Side-chain replacements in a minibinder against a peroxiredoxin

The target was a peroxiredoxin from Hyphomicrobium, with this sequence: MPQKLIIVLANADLRSGESLSAPLFQASVAAGMDYHVEVICTGTAATLLKTGVADGIRLKPDEARSIYDFIKEAHAAGVRFFCFSPGLDVCAMRKEDVIPECSGVIGAAHFIEEIMSSDCRVLTY

The starting design was a 66-residue minibinder: SNVEQLENLVADLSAHIENIEDKIEEVESSGSSDPALYRMYMLQYAELMELKEVAEETIEEERANS

Backbone model:
């Protein structure tokens, strides 16, 4: 039975990409092991899904690749990225405003329903 | 169990909410003039509180049905 992993970015510090290495690494590894993986970006972490933002952030100061490069690799491995926006889903996330790797918007009720209706593990960062 | 996972989530969210409260206070006390960052922290706080509240309500509903 495929396992599901849900990673919530609750306190990501976008001033430095180092806080993102653990969640992005875990997401990619789990997807490579055939887990169904979702990453939920809350608060300031949601800006990672706006075009251009992640491309300007590095995991480490000397890293040649951007956070967006890591997001692309995780998405190519099957990871789905969601913007957490309980009050903004009505504003419609237009494709030109978000990266193509974003699978959409998810709110609190849908997230909790997913946990209650599936055999999944939830990690928060 | 799913309820146990929600209980763990609530505990995790509570810790993250405390962290964001510290960040908000730091911005307020540092004299930072970045109102966009402050608004994003306030939004993050509101989003985590809503998620925690829905999780807590769901836990209560499940226990009432046990």
């Amino acid at each position: 039975m495929p396992q599901k992993l849900i990673i919530v970015l609750a306190n990501a510090d976008l001033r430095s990409g180092e806080s993102l290495s653990a969640p992005l690494f875990q997401a990619s590894v789990a997807a490579g092991m055939d887990y169904h993986v979702e990453v939920i970006c809350t608060g300031t972490a949601a800006t990672l899904l706006k075009t251009g933002v992640a491309d300007g952030i590095r995991l480490k100061p000397d890293e040649a690749r951007s956070i967006y490069d890591f997001i692309k690799e995780a998405h190519a491995a099957g990871v789905r990225f969601f913007c957490f926006s309980p009050g903004l889903d009505v504003c419609a996330m237009r494709k030109e405003d978000v990266i193509p790797e974003c699978s959409g918007v998810i709110g609190a009720a849908h997230f909790i329903e997913e946990i209650m209706s599936s055999d999944c593990r939830v990690l928060t960062y | 169990s799913n309820v146990e996972q929600l209980e763990n989530l609530v505990a995790d969210l509570s810790a993250h909410i405390e962290n964001i409260e510290d960040k908000i206070e730091e911005v307020e006390s540092s004299g930072s003039s970045d109102p966009a960052l402050y608004r994003m922290y306030m939004l993050q706080y509101a989003e985590l509180m809503e998620l925690k509240e829905v999780a807590e309500e769901t836990i209560e509903e499940e226990r009432a049905n046990s």

All structures and effects on binding described here came from computational prediction, not from laboratory measurement.

In the first round, E25A+L51I improved the modelled interface, and both replacements were kept. On the binder's second helix, Leu51 had rested against the target's Phe84, Ala108, Phe111 and Ile112. Isoleucine, equally hydrophobic but branched nearer the backbone, retained the phenylalanine contacts, and binder Leu9 now met Phe111 too. Position 25, on the first helix, had no consistent contact before or after, but the gain could not be assigned to either replacement alone.

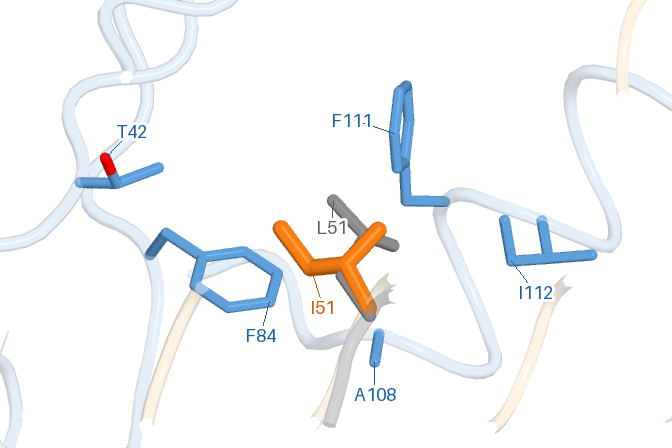
L51I beside target Phe84, Ala108, Phe111 and Ile112, with the old side chain in gray, the new one in orange and target residues in blue. Only one of the repeated predictions is pictured each time, with dashes for its possible hydrogen bonds; the discussion ignores those that don't recur across predictions.

Round two tried L9A+M40K, and the modelled interface deteriorated, so the pair was dropped. The binder adopted a different pose, in which Ala9 only grazed target Val29 and Lys40 lacked the methionine's contact with target Thr44. Either shrinking a hydrophobic side chain or introducing a charge could have unsettled the earlier arrangement.

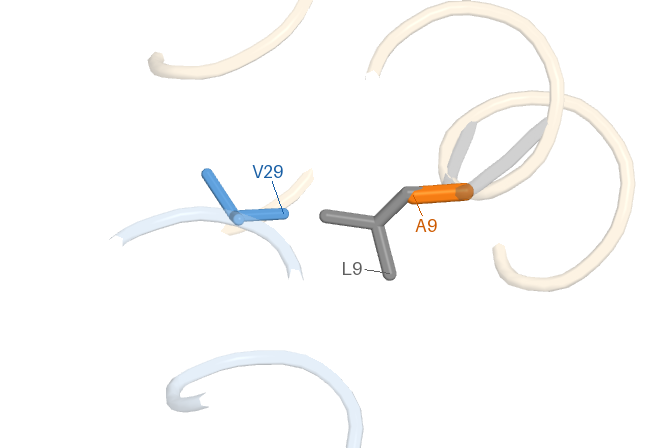
L9A near target Val29, with the old binder superimposed on the new pose.

With H16N+E50H, round three saw the modelled interface deteriorate, and neither was retained. On the first helix, His16 had lain against the target's Ala10, Asn11 and Tyr125 and hydrogen-bonded to Thr124. The smaller asparagine hardly reached this patch. Binder position 50 still touched target Ala108, making the loss of the ring at 16 the likelier cause.

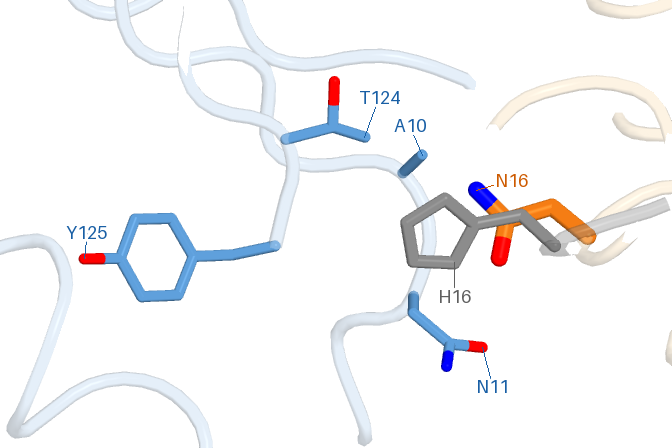
H16N among target Ala10, Asn11, Thr124 and Tyr125.

Round four made the single replacement L9I. The modelled interface deteriorated sharply, and leucine stayed. Whereas binder Leu9 had contacted target Phe111, the variant could not be placed reliably at all. Since the two residues are isomers, this first-helix site appeared sensitive to shape, or perhaps to isoleucine's weaker preference for helices.

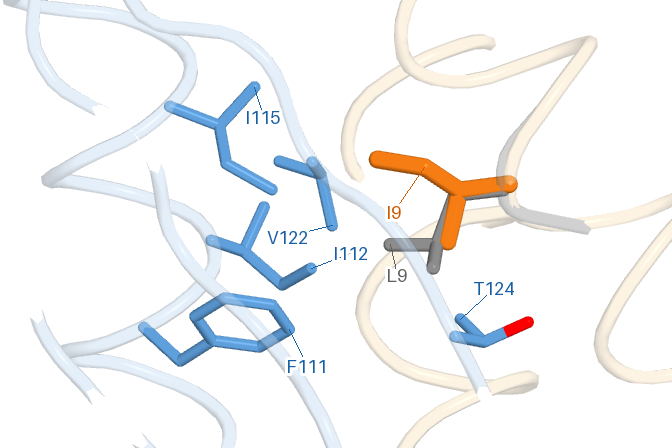
L9I overlaid on the earlier pose, with target Phe111, Ile112, Ile115, Val122 and Thr124.

N19Q, in round five, improved the modelled interface and joined the best design so far. Asn19 on the first helix had only brushed target Asn11, whereas glutamine formed a hydrogen bond with it. The extra methylene probably brought the same amide chemistry within reach.

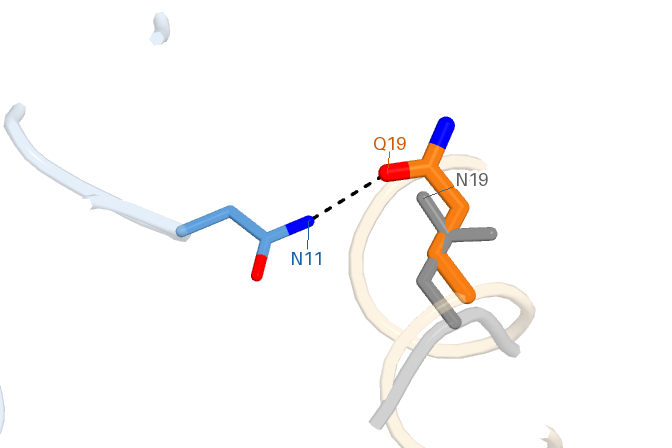
N19Q next to target Asn11.

Round six combined L43I+Q44D+E47S on the second helix; the modelled interface improved, and all three were carried forward. Binder Ile43 kept the contact with target Val90 and added Gly43 and Thr44. Binder Gln44 had hydrogen-bonded to target Thr42 and the backbone of Ala10 and Gly43, while Asp44 bonded instead to the backbone and side chain of target Thr44. A short carboxylate is well suited to accepting such bonds.

Binder Ser47 preserved the glutamate's contacts with target Gly43 and Phe84. Elsewhere, binder His16 gained a hydrogen bond to target Asn11, and binder Arg39 one to the backbone of target Val90. Each replacement's share of the benefit remained unknown.

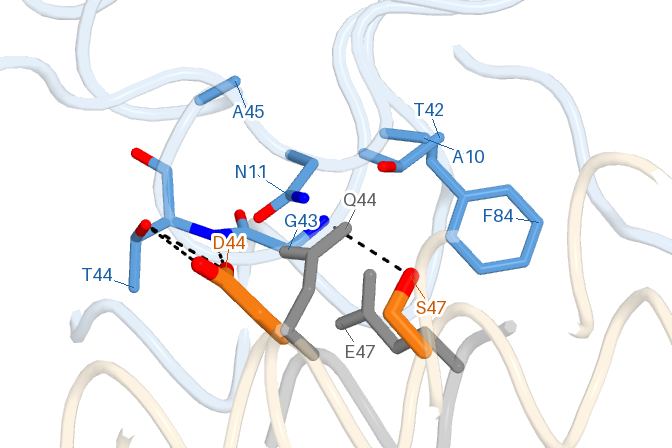
Q44D+E47S with target Ala10, Thr42, Gly43, Thr44 and Phe84.

In round seven, L48N+E62A left the modelled interface essentially unchanged and was not adopted. On the second helix, Asn48 exchanged a nonpolar contact with target Ala10 for a hydrogen bond to its backbone, while Ala62 scarcely reached target Met116, which the glutamate had touched. Losses elsewhere, including the bond from binder His16 to target Asn11, may have balanced the gains.

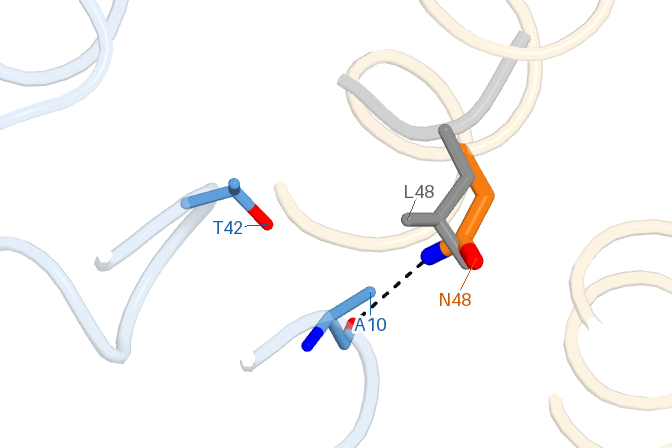
L48N beside target Ala10 and Thr42.

Round eight tested Q5T+L48N, which improved the modelled interface and became part of the best design so far. Binder Asn48 again bonded to the backbone of target Ala10. On the first helix, Thr5 stayed against target Ile115 but gave up the glutamine's bond to the Cys120 backbone. Binder Tyr41 gained a hydrogen bond to target Arg15, and binder Ser47 lost its bond to target Gly43. This mixed exchange did not clearly explain the improvement.

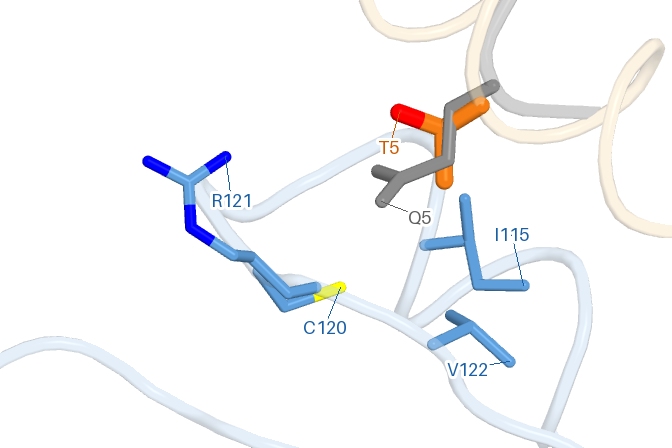
Q5T with target Ile115, Cys120, Arg121 and Val122.

After Q19E in round nine, the modelled interface was about the same, and glutamine remained. Binder Glu19 hydrogen-bonded to target Asn11 as its predecessor had. Together with round five, this suggested that reach mattered more here than charge.

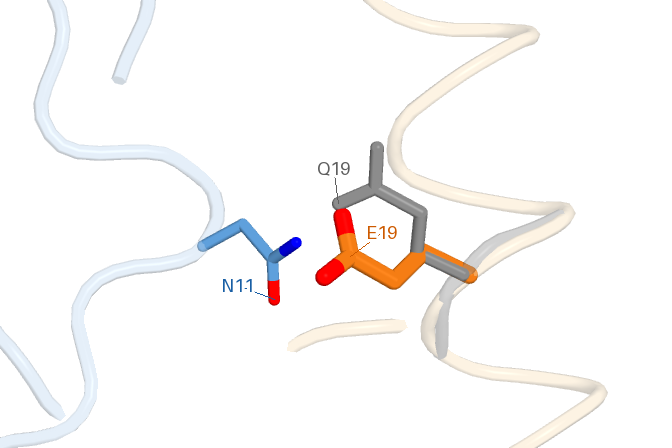
Q19E next to target Asn11.

Round ten introduced L13R+I20M+L37M, and the modelled interface deteriorated severely, so none was kept. Binder Leu13 had lightly touched target Ala10 and Thr124, while binder Ile20 and Leu37 had met target Asn11 and Arg15, respectively. The variant had no dependable placement. A long, charged arginine may have been hard to accommodate, but the methionines could not be excluded as causes.

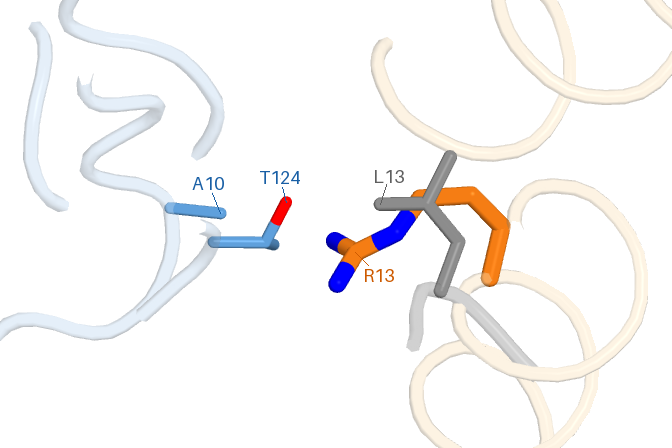
L13R near target Ala10 and Thr124.

L6Q+L9R followed in round eleven, with a steep deterioration of the modelled interface, and was discarded. Binder Leu6 had nestled against the target's Ile112, Ile115 and Met116, and binder Leu9 against Phe111 on the same target helix. The prediction no longer settled on a credible complex, plausibly because burying polar groups on this hydrophobic surface would strip away their water without supplying new partners.

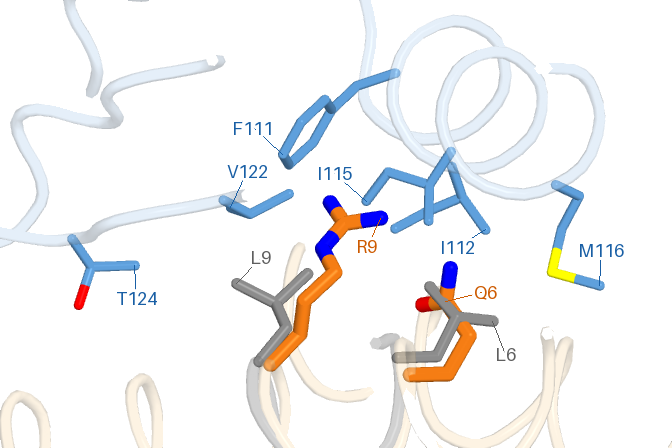
L6Q+L9R overlaid on the earlier pose, with target Phe111, Ile112, Ile115 and Met116.

Round twelve brought L9F+K23W+D44P. The modelled interface deteriorated greatly, and the set was dropped. Binder Phe9 touched target Val8 as well as Phe111, and Trp23, like the lysine, only skimmed target Asn11. Binder Pro44 contacted target Gly43 but lacked the aspartate's hydrogen bonds to target Thr44, and binder His16 and Arg39 also lost bonds. Proline may have strained the second helix, although its effect was not isolated.

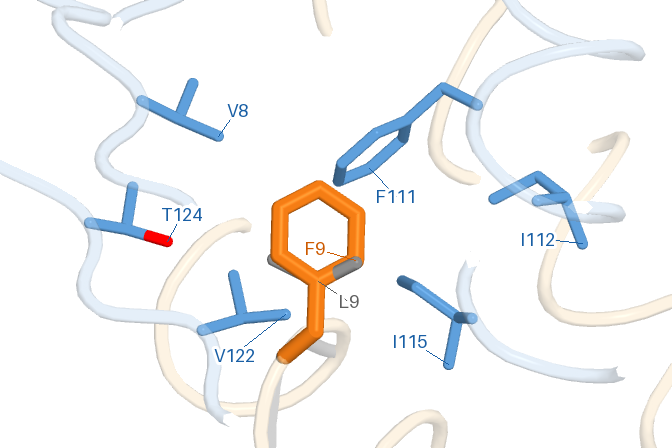
L9F among target Val8, Phe111, Ile115, Val122 and Thr124.

Under L9P+I51T, in round thirteen, the modelled interface deteriorated drastically, and neither was kept. Both original binder residues had contacted target Phe111, with Ile51 also meeting Phe84, and no trustworthy pose emerged without them. Proline interrupts helical hydrogen bonding and threonine offers less nonpolar surface, so either could have contributed.

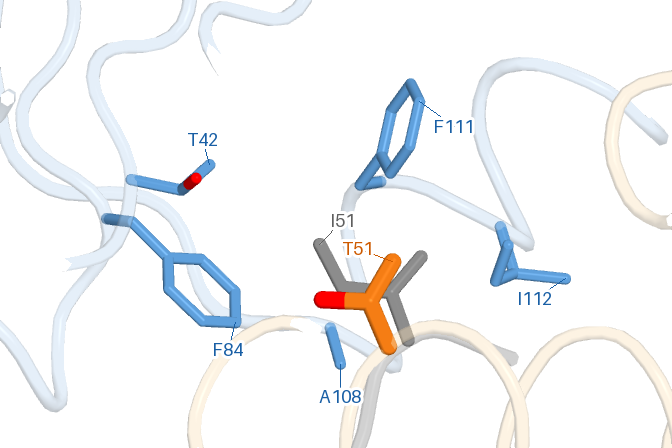
I51T overlaid on the earlier pose, with target Thr42, Phe84 and Phe111.

E62S, in round fourteen, made no appreciable difference to the modelled interface, and glutamate stayed. Near the end of the second helix, serine retained only a faint contact with target Met116, suggesting that the glutamate's fuller contact was dispensable.

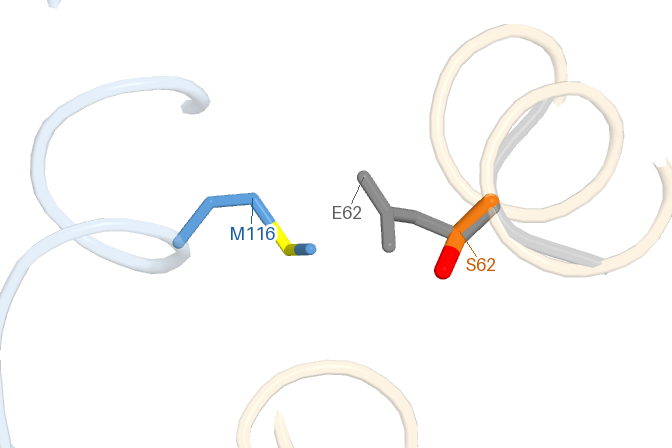
E62S beside target Met116.

Round fifteen paired H16F+I51E; the modelled interface deteriorated sharply, and both were rejected. The binder shifted to another pose, with Phe16 against the target's Lys95, Cys102, Ser103 and Gly104, and Glu51 against its Ile106 and Gly107. Phenylalanine could not supply the histidine's hydrogen bonds, and glutamate was probably a poor partner for the target's Phe84 and Phe111.

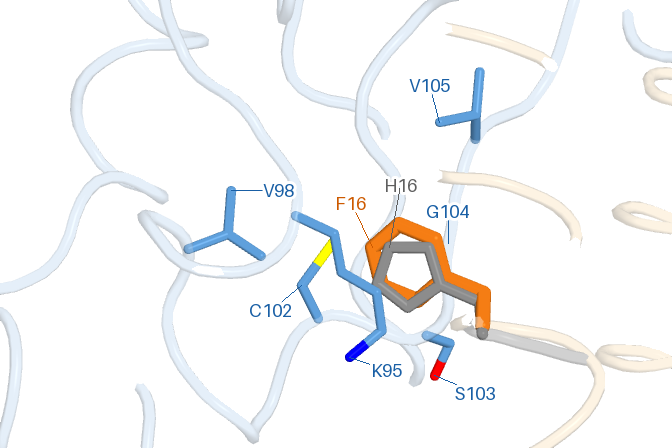
H16F near target Lys95, Cys102, Ser103 and Gly104, with the old binder superimposed on the new pose.

In round sixteen, L9F+L13V caused the modelled interface to deteriorate and was set aside. Binder Phe9 reached target Val8, Val122 and Thr124 in addition to Phe111, but Val13 lost the leucine's light contacts. Binder Asp12 and His16 also parted from target Thr124 and Ala10, respectively. The larger ring may have gained its contacts at its neighbours' expense, though the valine could also have been responsible.

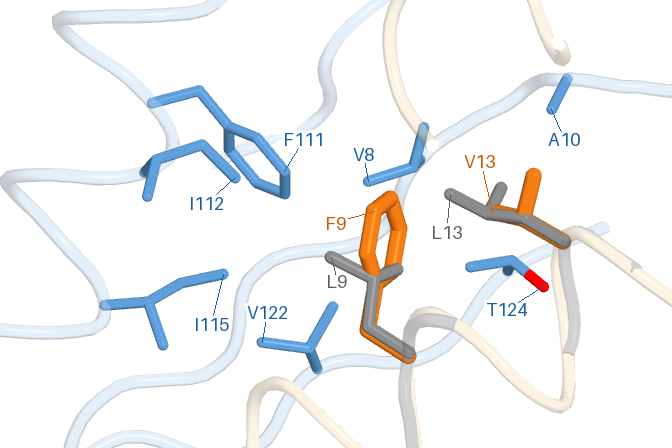
L9F+L13V with target Val8, Ala10, Phe111, Val122 and Thr124.

H16L+M40E, in round seventeen, produced a large deterioration of the modelled interface and was not retained. Binder Leu16 touched only target Asn11, without the histidine's hydrogen bonds. Binder Glu40 stayed on target Thr44 but lost the methionine's contact with target Arg15, despite their opposite charges. Binder Gln19, Ile20 and Leu37 lost contacts too, suggesting a general loosening along the target loop that carries Asn11 and Arg15.

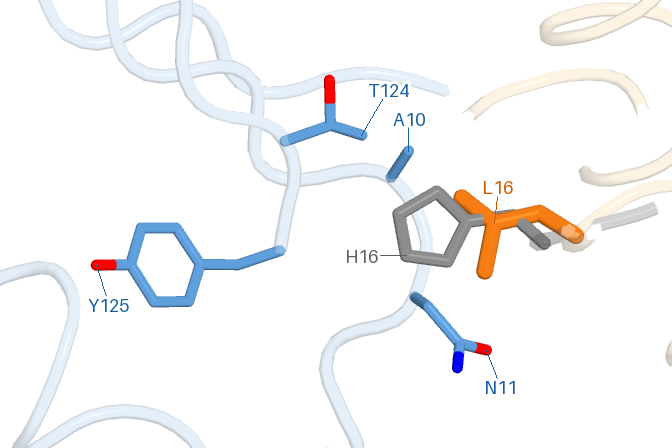
H16L among target Ala10, Asn11, Thr124 and Tyr125.

Round eighteen tested I51D alone, and the modelled interface deteriorated severely, so isoleucine stayed. With aspartate replacing the side chain that had met target Phe84 and Phe111, the binder could not be positioned with confidence. The likely reason was the cost of burying a carboxylate against those aromatic rings.

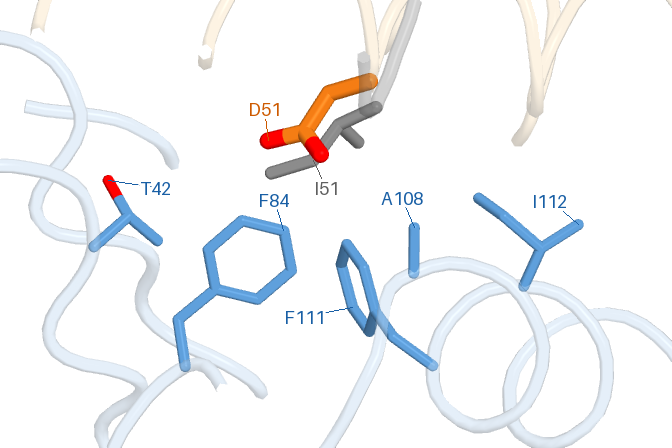
I51D overlaid on the earlier pose, with target Phe84, Ala108, Phe111 and Ile112.

The best design overall came from round eight and carried Q5T+N19Q+E25A+L43I+Q44D+E47S+L48N+L51I. Its modelled interface was greatly improved over the start and was predicted with confidence.

Its sequence was: SNVETLENLVADLSAHIEQIEDKIAEVESSGSSDPALYRMYMIDYASNMEIKEVAEETIEEERANS

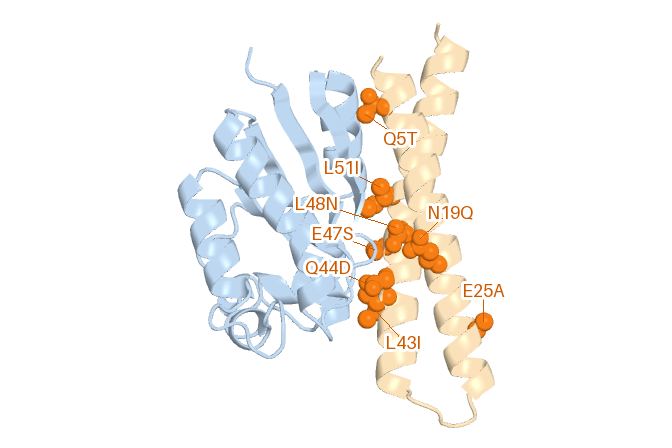
The whole final complex, with the target in pale blue, the binder in pale orange and side chains that differ from the start as orange spheres.

For this target, the predictions favored a binder that covered Phe84, Phe111, Ile112, Ile115 and Met116 with aliphatic side chains, here Leu6, Leu9, Ile51 and Val54. Single replacements gave the clearest support for leucine at 9 and a nonpolar residue at 51. Around the target's loops, the predictions favored hydrogen bonding: binder His16 to target Asn11 and Thr124, and glutamine or glutamate at 19 to Asn11. Binder Asp44 bonding to target Thr44 and binder Asn48 to the target's Ala10 backbone fitted this pattern, although both were tested only in combinations. Binder position 62 tolerated a small side chain.

The predictions argued most directly against isoleucine at binder position 9 and aspartate at 51. With less certainty, because other replacements accompanied them, they also disfavored replacing His16, putting polar residues at 6 or 51, introducing charge at 9, 13 or 40, changing the size of Leu9, and placing proline in either helix.